Interviewer: The binder is a nanobody, modelled against an exposed strand of the bacterial RNA-binding protein KhpA, along with nearby loops and part of a helix.

The target sequence is MAVEELVSYIVKGLVDSPDHVLVNKVEGESTIMLELVVHPDDVELVRGEGGETLRHLKAVVSAASGRRKAILELMDGGSESSGEE

The starting nanobody is QVQLQESGGGLVQPGGSLRLSCAASGSFKGLQAMGWYRQDPGKGRELVALIYIDGATNYAGSVKGRFTISRDNAKNTVYLEMSSLKPEDTAVYYCNAYLAGPFGLDIIFWGQGTQVTVSS

Backbone model:
């Protein structure tokens, strides 16, 4: 299972509106960027308390990527929050 | 395959308004959402607004309350109404469309971009 398929599968299992999950892959020279969009009401489910769920998702993506470094970014529509990765 | 053509960009003074349009043509099988991203030189692109096929919307926090996305389903055209524009809104604005792809991935089609400049 490719890392992008894994992300889509996991996130759709986490959210209340799986039909609003969008996962796009952007390939760079040595990296793969996975851009994740979810329904605005699901942002906090994906982020988790204190950002912990998203941090764990990013760790899973990094560990599963193998050959190239995979990076997960949540493209949320929320207001300015702390700029933690 | 989807083709996207933006229009409506330009130069405007702070506090001004612009309306961007994105006309879509081609095959829309599997269409999930359409929307707008923006990009400054030397920076990554930033989500501005999305509208899903079911009518739900998603806005970046920095534009919420000032920008409105809408879709004319009959014409397959998406609009971005921008008001209370700030110099920070200066960017190239790209229209995009998400179509369902294999294995839970979405396929993105992009327009060519239109420049919006907010300056005195």
């Amino acid at each position: 299972m490719a890392v992008e398929e894994l992300v889509s599968y996991i996130v759709k299992g986490l959210v209340d509106s799986p039909d609003h999950v969008l996962v796009n892959k952007v390939e760079g020279e040595s990296t793969i960027m996975l851009e994740l969009v979810v329904h605005p009401d699901d942002v906090e489910l994906v982020r988790g308390e204190g950002g912990e769920t998203l941090r764990h998702l990013k760790a899973v993506v990094s560990a599963a990527s193998g050959r190239r470094k995979a990076i997960l970014e949540l493209m949320d529509g929320g207001s300015e929050s702390s700029g933690e990765e | 395959q989807v083709q996207l053509q933006e229009s409506g960009g330009g130069l405007v003074q702070p506090g001004g308004s612009l309306r961007l349009s994105c006309a879509a043509s081609g095959s829309f099988k599997g269409l999930q959402a359409m929307g707008w991203y923006r990009q400054d030189p030397g920076k990554g692109r930033e989500l501005v607004a999305l509208i899903y096929i079911d009518g739900a919307t998603n806005y970046a926090g920095s534009v919420k309350g000032r920008f409105t996305i809408s879709r004319d389903n009959a014409k397959n055209t998406v609009y971005l109404e921008m008001s209370s524009l700030k110099p920070e809104d200066t960017a190239v604005y790209y229209c995009n469309a998400y179509l369902a792809g294999p294995f839970g991935l979405d396929i993105i089609f992009w327009g060519q971009g239109t420049q919006v400049t907010v300056s005195s």

Numbering runs sequentially along each chain, without an antibody scheme. What kind of evidence do we have?

Designer: Every structure and outcome is computed, with no binding measurements involved. Each design is compared with the reference, the best design up to that point.

Interviewer: Take Y98W, in CDR3, where the binder's tyrosine rests against the target's Leu22.

Designer: It is a poorer predicted binder. Tryptophan reaches beyond Leu22 to Val23, Asn24 and Val37, but the binder's Leu105 leaves Val23 and its Arg45 loses a salt bridge to Glu35. The bigger ring may gain its contacts at its neighbours' expense.

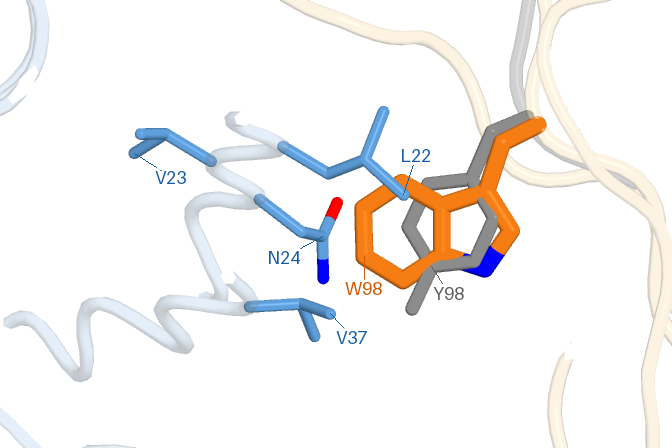
Y98W beside Leu22, Val23, Asn24 and Val37, with the old side chain gray, the new one orange and target residues blue. In every panel, a dashed line is a polar contact in that particular model; the discussion ignores those that don't recur across predictions.

Interviewer: What about Y59F/Y98F? Tyr59, in CDR2, has no lasting target contact, while Tyr98 meets Leu22.

Designer: The pair underperforms in silico. Phe98 keeps Leu22 and Phe59 grazes Gly77. The binder's Gly104 gains a backbone hydrogen bond to Lys12, while Leu105 trades Val23 for Glu5. Either missing hydroxyl could be responsible.

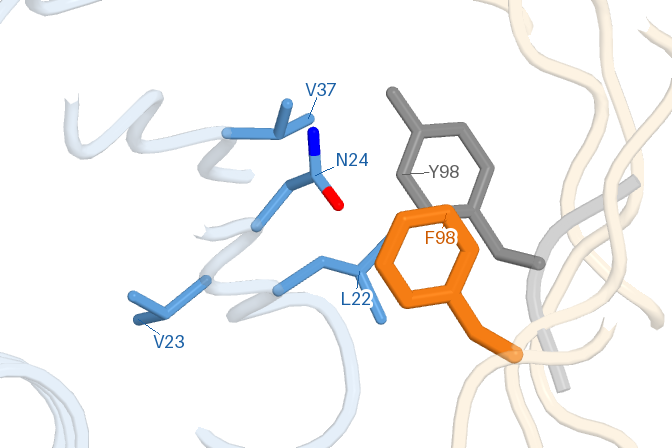
Y98F with the target's Leu22, Val23, Asn24 and Val37.

Interviewer: In CDR2, Ala56 only brushes the target's His20. How does A56V fare?

Designer: It is a better predicted binder and becomes the reference. Valine lies against both His20 and His39, so its branched side chain probably fills space that alanine leaves open.

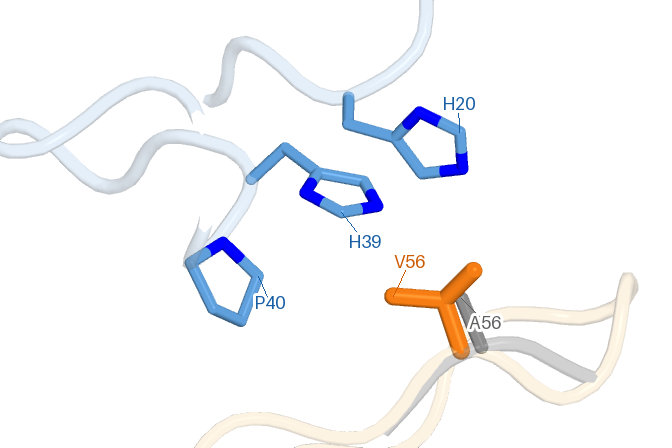
A56V near the target's His20, His39 and Pro40.

Interviewer: And L50Y? That CDR2 leucine makes faint contact with the target's Leu22 and Val37.

Designer: It is predicted to be severely damaging, and no reliable binding arrangement emerges. There may be too little room for a rigid aromatic ring, but there are no trustworthy contacts to confirm that.

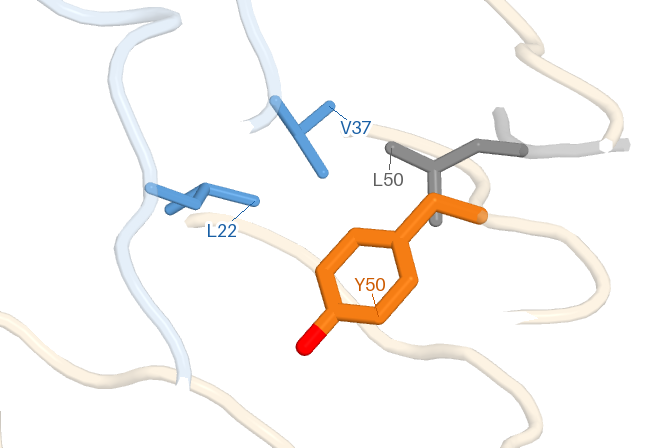
L50Y with the target's Leu22 and Val37.

Interviewer: Consider D106N/I108V, in CDR3. Asp106 touches the target's Leu22 and hydrogen-bonds to the Val23 backbone, and Ile108 sits against Asn24.

Designer: This design strongly outperforms in silico and is the new reference. Those contacts persist, and Asn106 also pairs backbone to backbone with Val23, a bond present at the start but absent from the preceding reference. The framework's Tyr37 gains contact with the target's Met75. A neutral amide can donate hydrogen bonds and may suit a strand edge better than a charged carboxylate, though either swap could supply the gain.

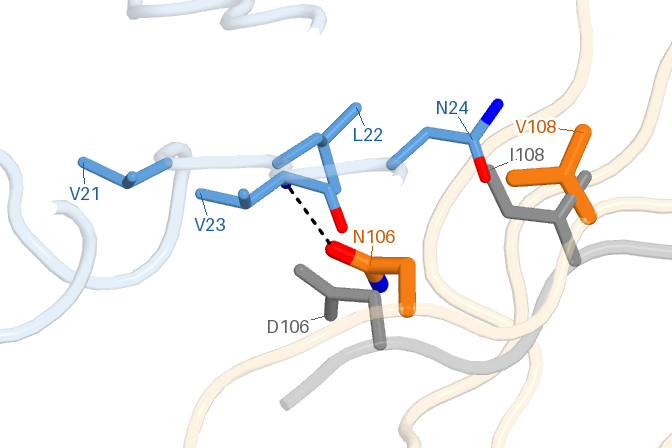
D106N/I108V along the target's Val21, Leu22, Val23 and Asn24.

Interviewer: Phe103, also in CDR3, leans on Glu5 in the target's helix. What does F103Y do?

Designer: It is predicted to be tolerated, with no clear change, so the reference stays. Tyrosine keeps the Glu5 contact, and its hydroxyl appears to add little.

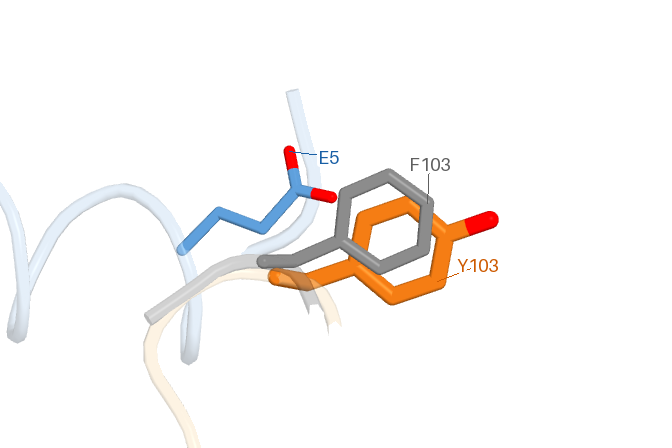
F103Y beside the target's Glu5.

Interviewer: How about Y52I? This CDR2 tyrosine covers the target's His20 and Leu22 and hydrogen-bonds to the His20 backbone.

Designer: That gives a far poorer predicted binder, which cannot be placed on the target with confidence. Isoleucine has neither the flat ring nor the hydroxyl, so it presumably cannot replace those interactions.

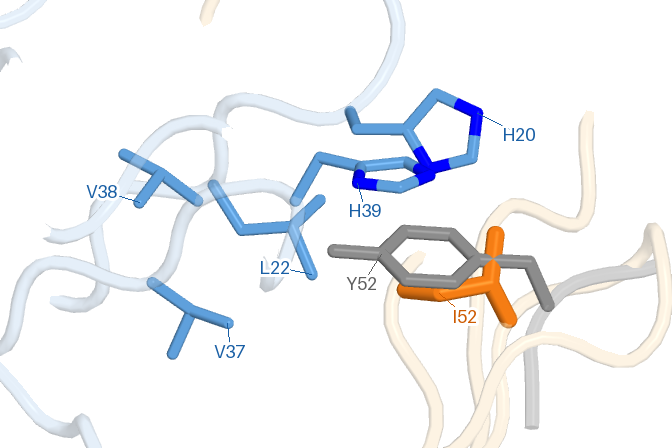
Y52I with the target's His20, Leu22, Val37, Val38 and His39.

Interviewer: Gly104, in CDR3, hydrogen-bonds through its backbone to the target's Ser8. What happens with G104L?

Designer: The swap is expected to reduce affinity. The Ser8 bond survives, so the contacts don't explain the drop. Perhaps the loop needs a backbone shape that glycine adopts more easily.

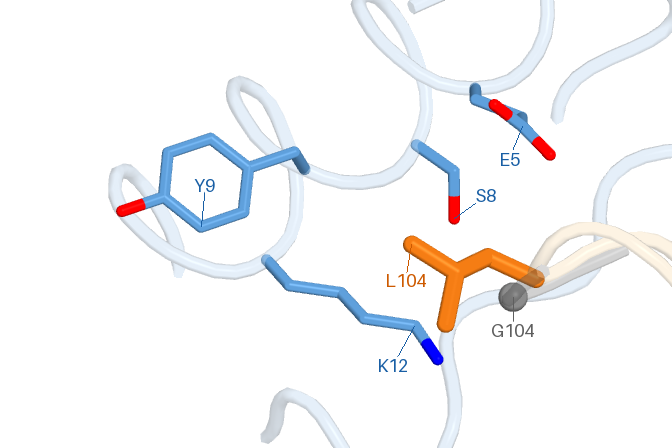
G104L near the target's Glu5, Ser8, Tyr9 and Lys12.

Interviewer: Take Q32R/V56A. Gln32, in CDR1, touches the target's Leu22, and Val56 contacts His20 and His39.

Designer: Together they underperform by a wide margin in silico. Arg32 keeps Leu22 and adds a hydrogen bond to the Asp19 backbone, while Ala56 retains His20 but loses His39. Undoing the earlier valine gain probably contributes, and arginine's share is unknown.

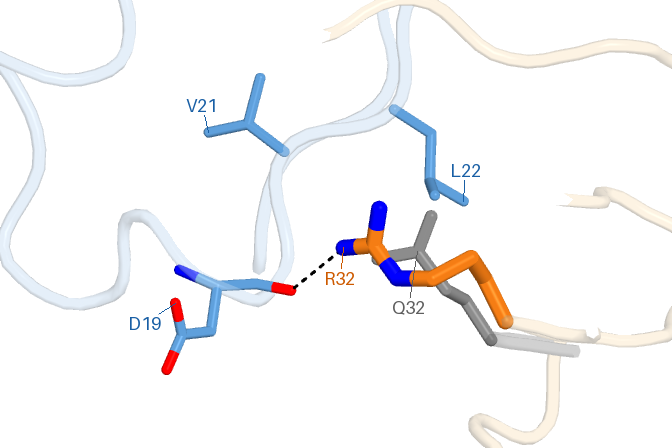
Q32R with the target's Asp19, Val21 and Leu22.

Interviewer: What of N58T/Y98V? Asn58, in CDR2, hydrogen-bonds to the target's Val38 backbone and touches Pro40, while Tyr98 meets Leu22.

Designer: They are expected to reduce affinity sharply. The Pro40 and Leu22 contacts remain, but the Val38 bond goes. The binder's Asn106 loses its backbone pairing with Val23, and Leu105 shifts from Val23 to Glu5, although Gly61 gains a backbone bond with Gly77. A small residue at 98 may support CDR3 poorly, but the swaps aren't separated here.

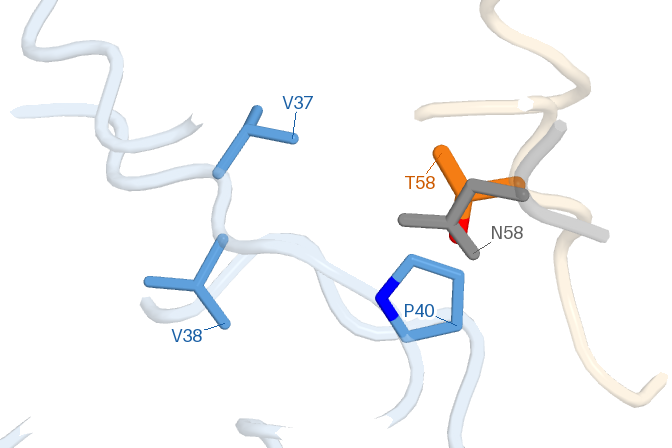
N58T beside the target's Val37, Val38 and Pro40.

Interviewer: And D54E/N106D? Asp54, in CDR2, hydrogen-bonds to the target's His20, and Asn106 touches Leu22 and bonds with Val23.

Designer: This is a much poorer predicted binder. Glu54 keeps the His20 bond and also packs against that residue. Asp106 retains Leu22 and a hydrogen bond to Val23 but loses the backbone pairing. Again Leu105 moves from Val23 to Glu5 and Gly61 bonds with Gly77. That fits a preference for asparagine at 106, though the longer glutamate could also be costly.

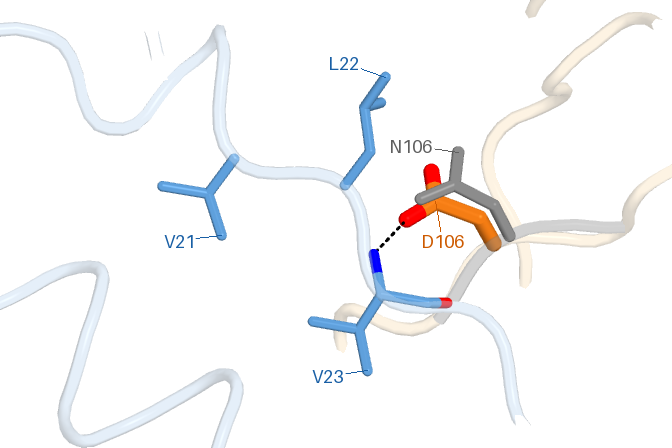
N106D along the target's Val21, Leu22 and Val23.

Interviewer: Back to the binder's Phe103, against Glu5. How does F103I compare?

Designer: It performs about equally in silico, and the reference is kept. Isoleucine still meets Glu5, while the binder's Leu105 gains Lys25 and Gly104 loses its Ser8 bond. An aromatic ring seems unnecessary here.

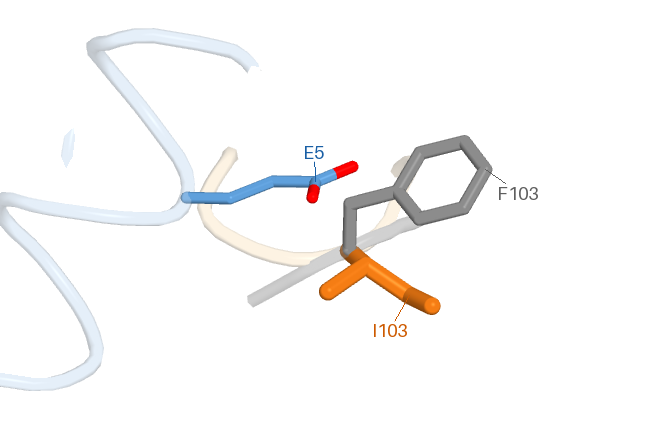
F103I next to the target's Glu5.

Interviewer: N58G removes the side chain that bonds to the target's Val38 and touches Pro40. What follows?

Designer: The swap is predicted to be roughly neutral and isn't carried forward. Glycine hardly reaches Pro40, the Val38 bond disappears, and the binder's Tyr37 leaves Met75. These contacts apparently contribute little overall.

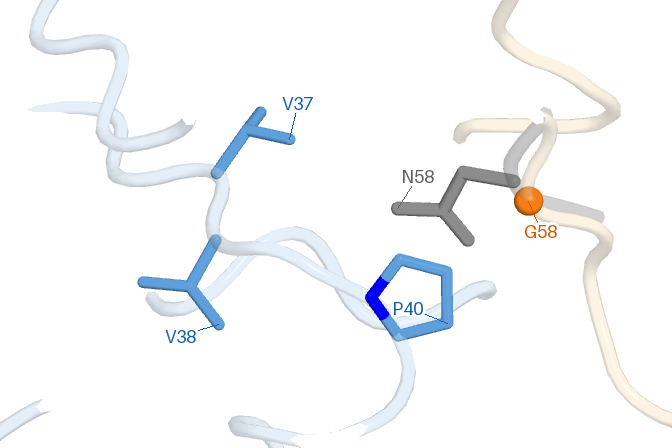
N58G with the target's Val37, Val38 and Pro40.

Interviewer: Consider Y52N/N58W, replacing the tyrosine on the target's His20 and Leu22 and the asparagine by Val38 and Pro40.

Designer: The combination is predicted to be highly damaging, and its position on the target is uncertain. Losing Tyr52 may be enough, given the isoleucine result, but a bulky tryptophan could add to the problem.

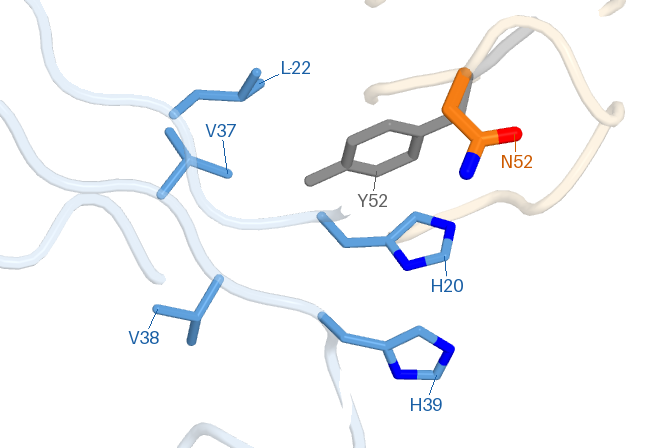
Y52N, with the variant laid onto the earlier design's pose, near the target's His20, Leu22, Val37, Val38 and His39.

Interviewer: What about N58L/V108T? Asn58 contacts the target's Val38 and Pro40, and Val108 rests on Asn24.

Designer: It underperforms in silico. Leu58 keeps Pro40 without the Val38 bond, and Tyr37 loses Met75. Thr108 stays against Asn24 and adds a hydrogen bond to it. Since glycine at 58 gives up similar contacts at little cost, leucine's bulk or threonine's polarity is a likelier cause.

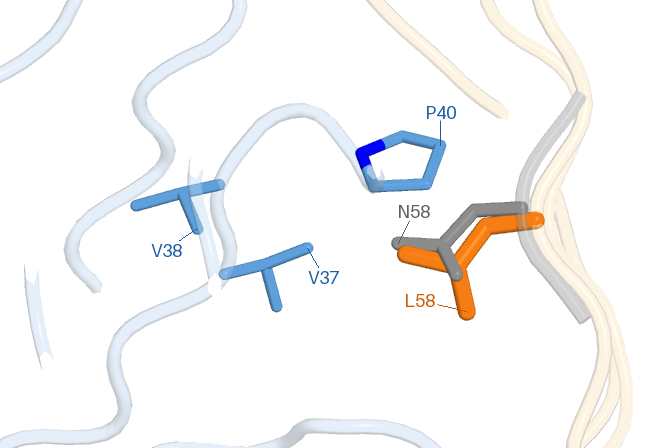
N58L near the target's Val37, Val38 and Pro40.

Interviewer: And Y52F/G104V? Tyr52 bonds to the target's His20 and packs there and on Leu22, while Gly104 bonds to Ser8.

Designer: The result is a poorer predicted binder. Phe52 keeps the packing but loses the hydrogen bond. Val104 keeps its Ser8 bond and presses against Glu5, Ser8 and Lys12. The binder's Arg45 forms a salt bridge with Glu35, but Leu105 swings from Val23 to Glu5 and Asn106 loses its backbone pairing. The ring at 52 may preserve the binding arrangement, while either the missing hydroxyl or a side chain at 104 could explain the decline.

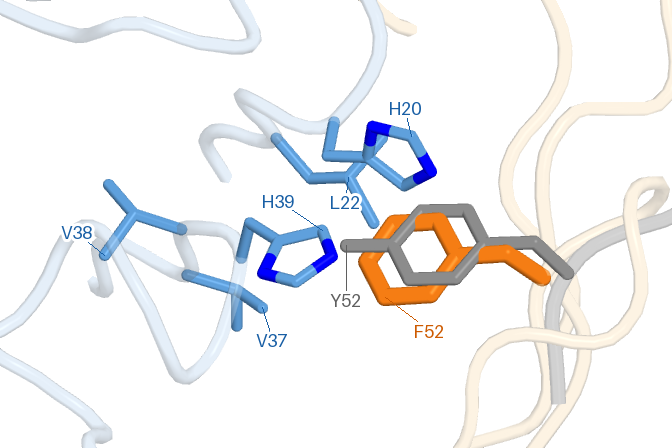
Y52F with the target's His20, Leu22, Val37, Val38 and His39.

Interviewer: Which design comes out best overall?

Designer: The one carrying A56V/D106N/I108V, a far better predicted binder than the start, with a confidently modelled interface.

Its sequence is QVQLQESGGGLVQPGGSLRLSCAASGSFKGLQAMGWYRQDPGKGRELVALIYIDGVTNYAGSVKGRFTISRDNAKNTVYLEMSSLKPEDTAVYYCNAYLAGPFGLNIVFWGQGTQVTVSS

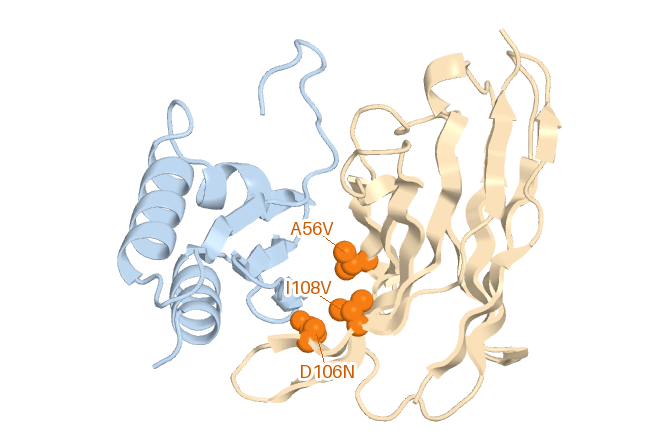
The final complex, with the target pale blue, the binder pale orange and the side chains that differ from the start as orange spheres.

Interviewer: So what does this target want from a binder?

Designer: The predictions favor a close fit from the target's His20 through Asn24. In CDR2, that means tyrosine at 52 for its ring and backbone-directed hydrogen bond, and valine at 56 against His20 and His39. In CDR3, they favor Tyr98 on Leu22, glycine at 104, and Asn106 with Val108 along the strand, those two being supported as a pair. Position 103 accepts phenylalanine, tyrosine or isoleucine, and 58 can drop its side chain.

They argue against tyrosine at 50, tryptophan at 98, a non-aromatic residue at 52 and a bulky side chain at 104. Extra contacts alone are a poor guide, since several poorer designs gain some while CDR3 loses part of its hold on the target's Val23.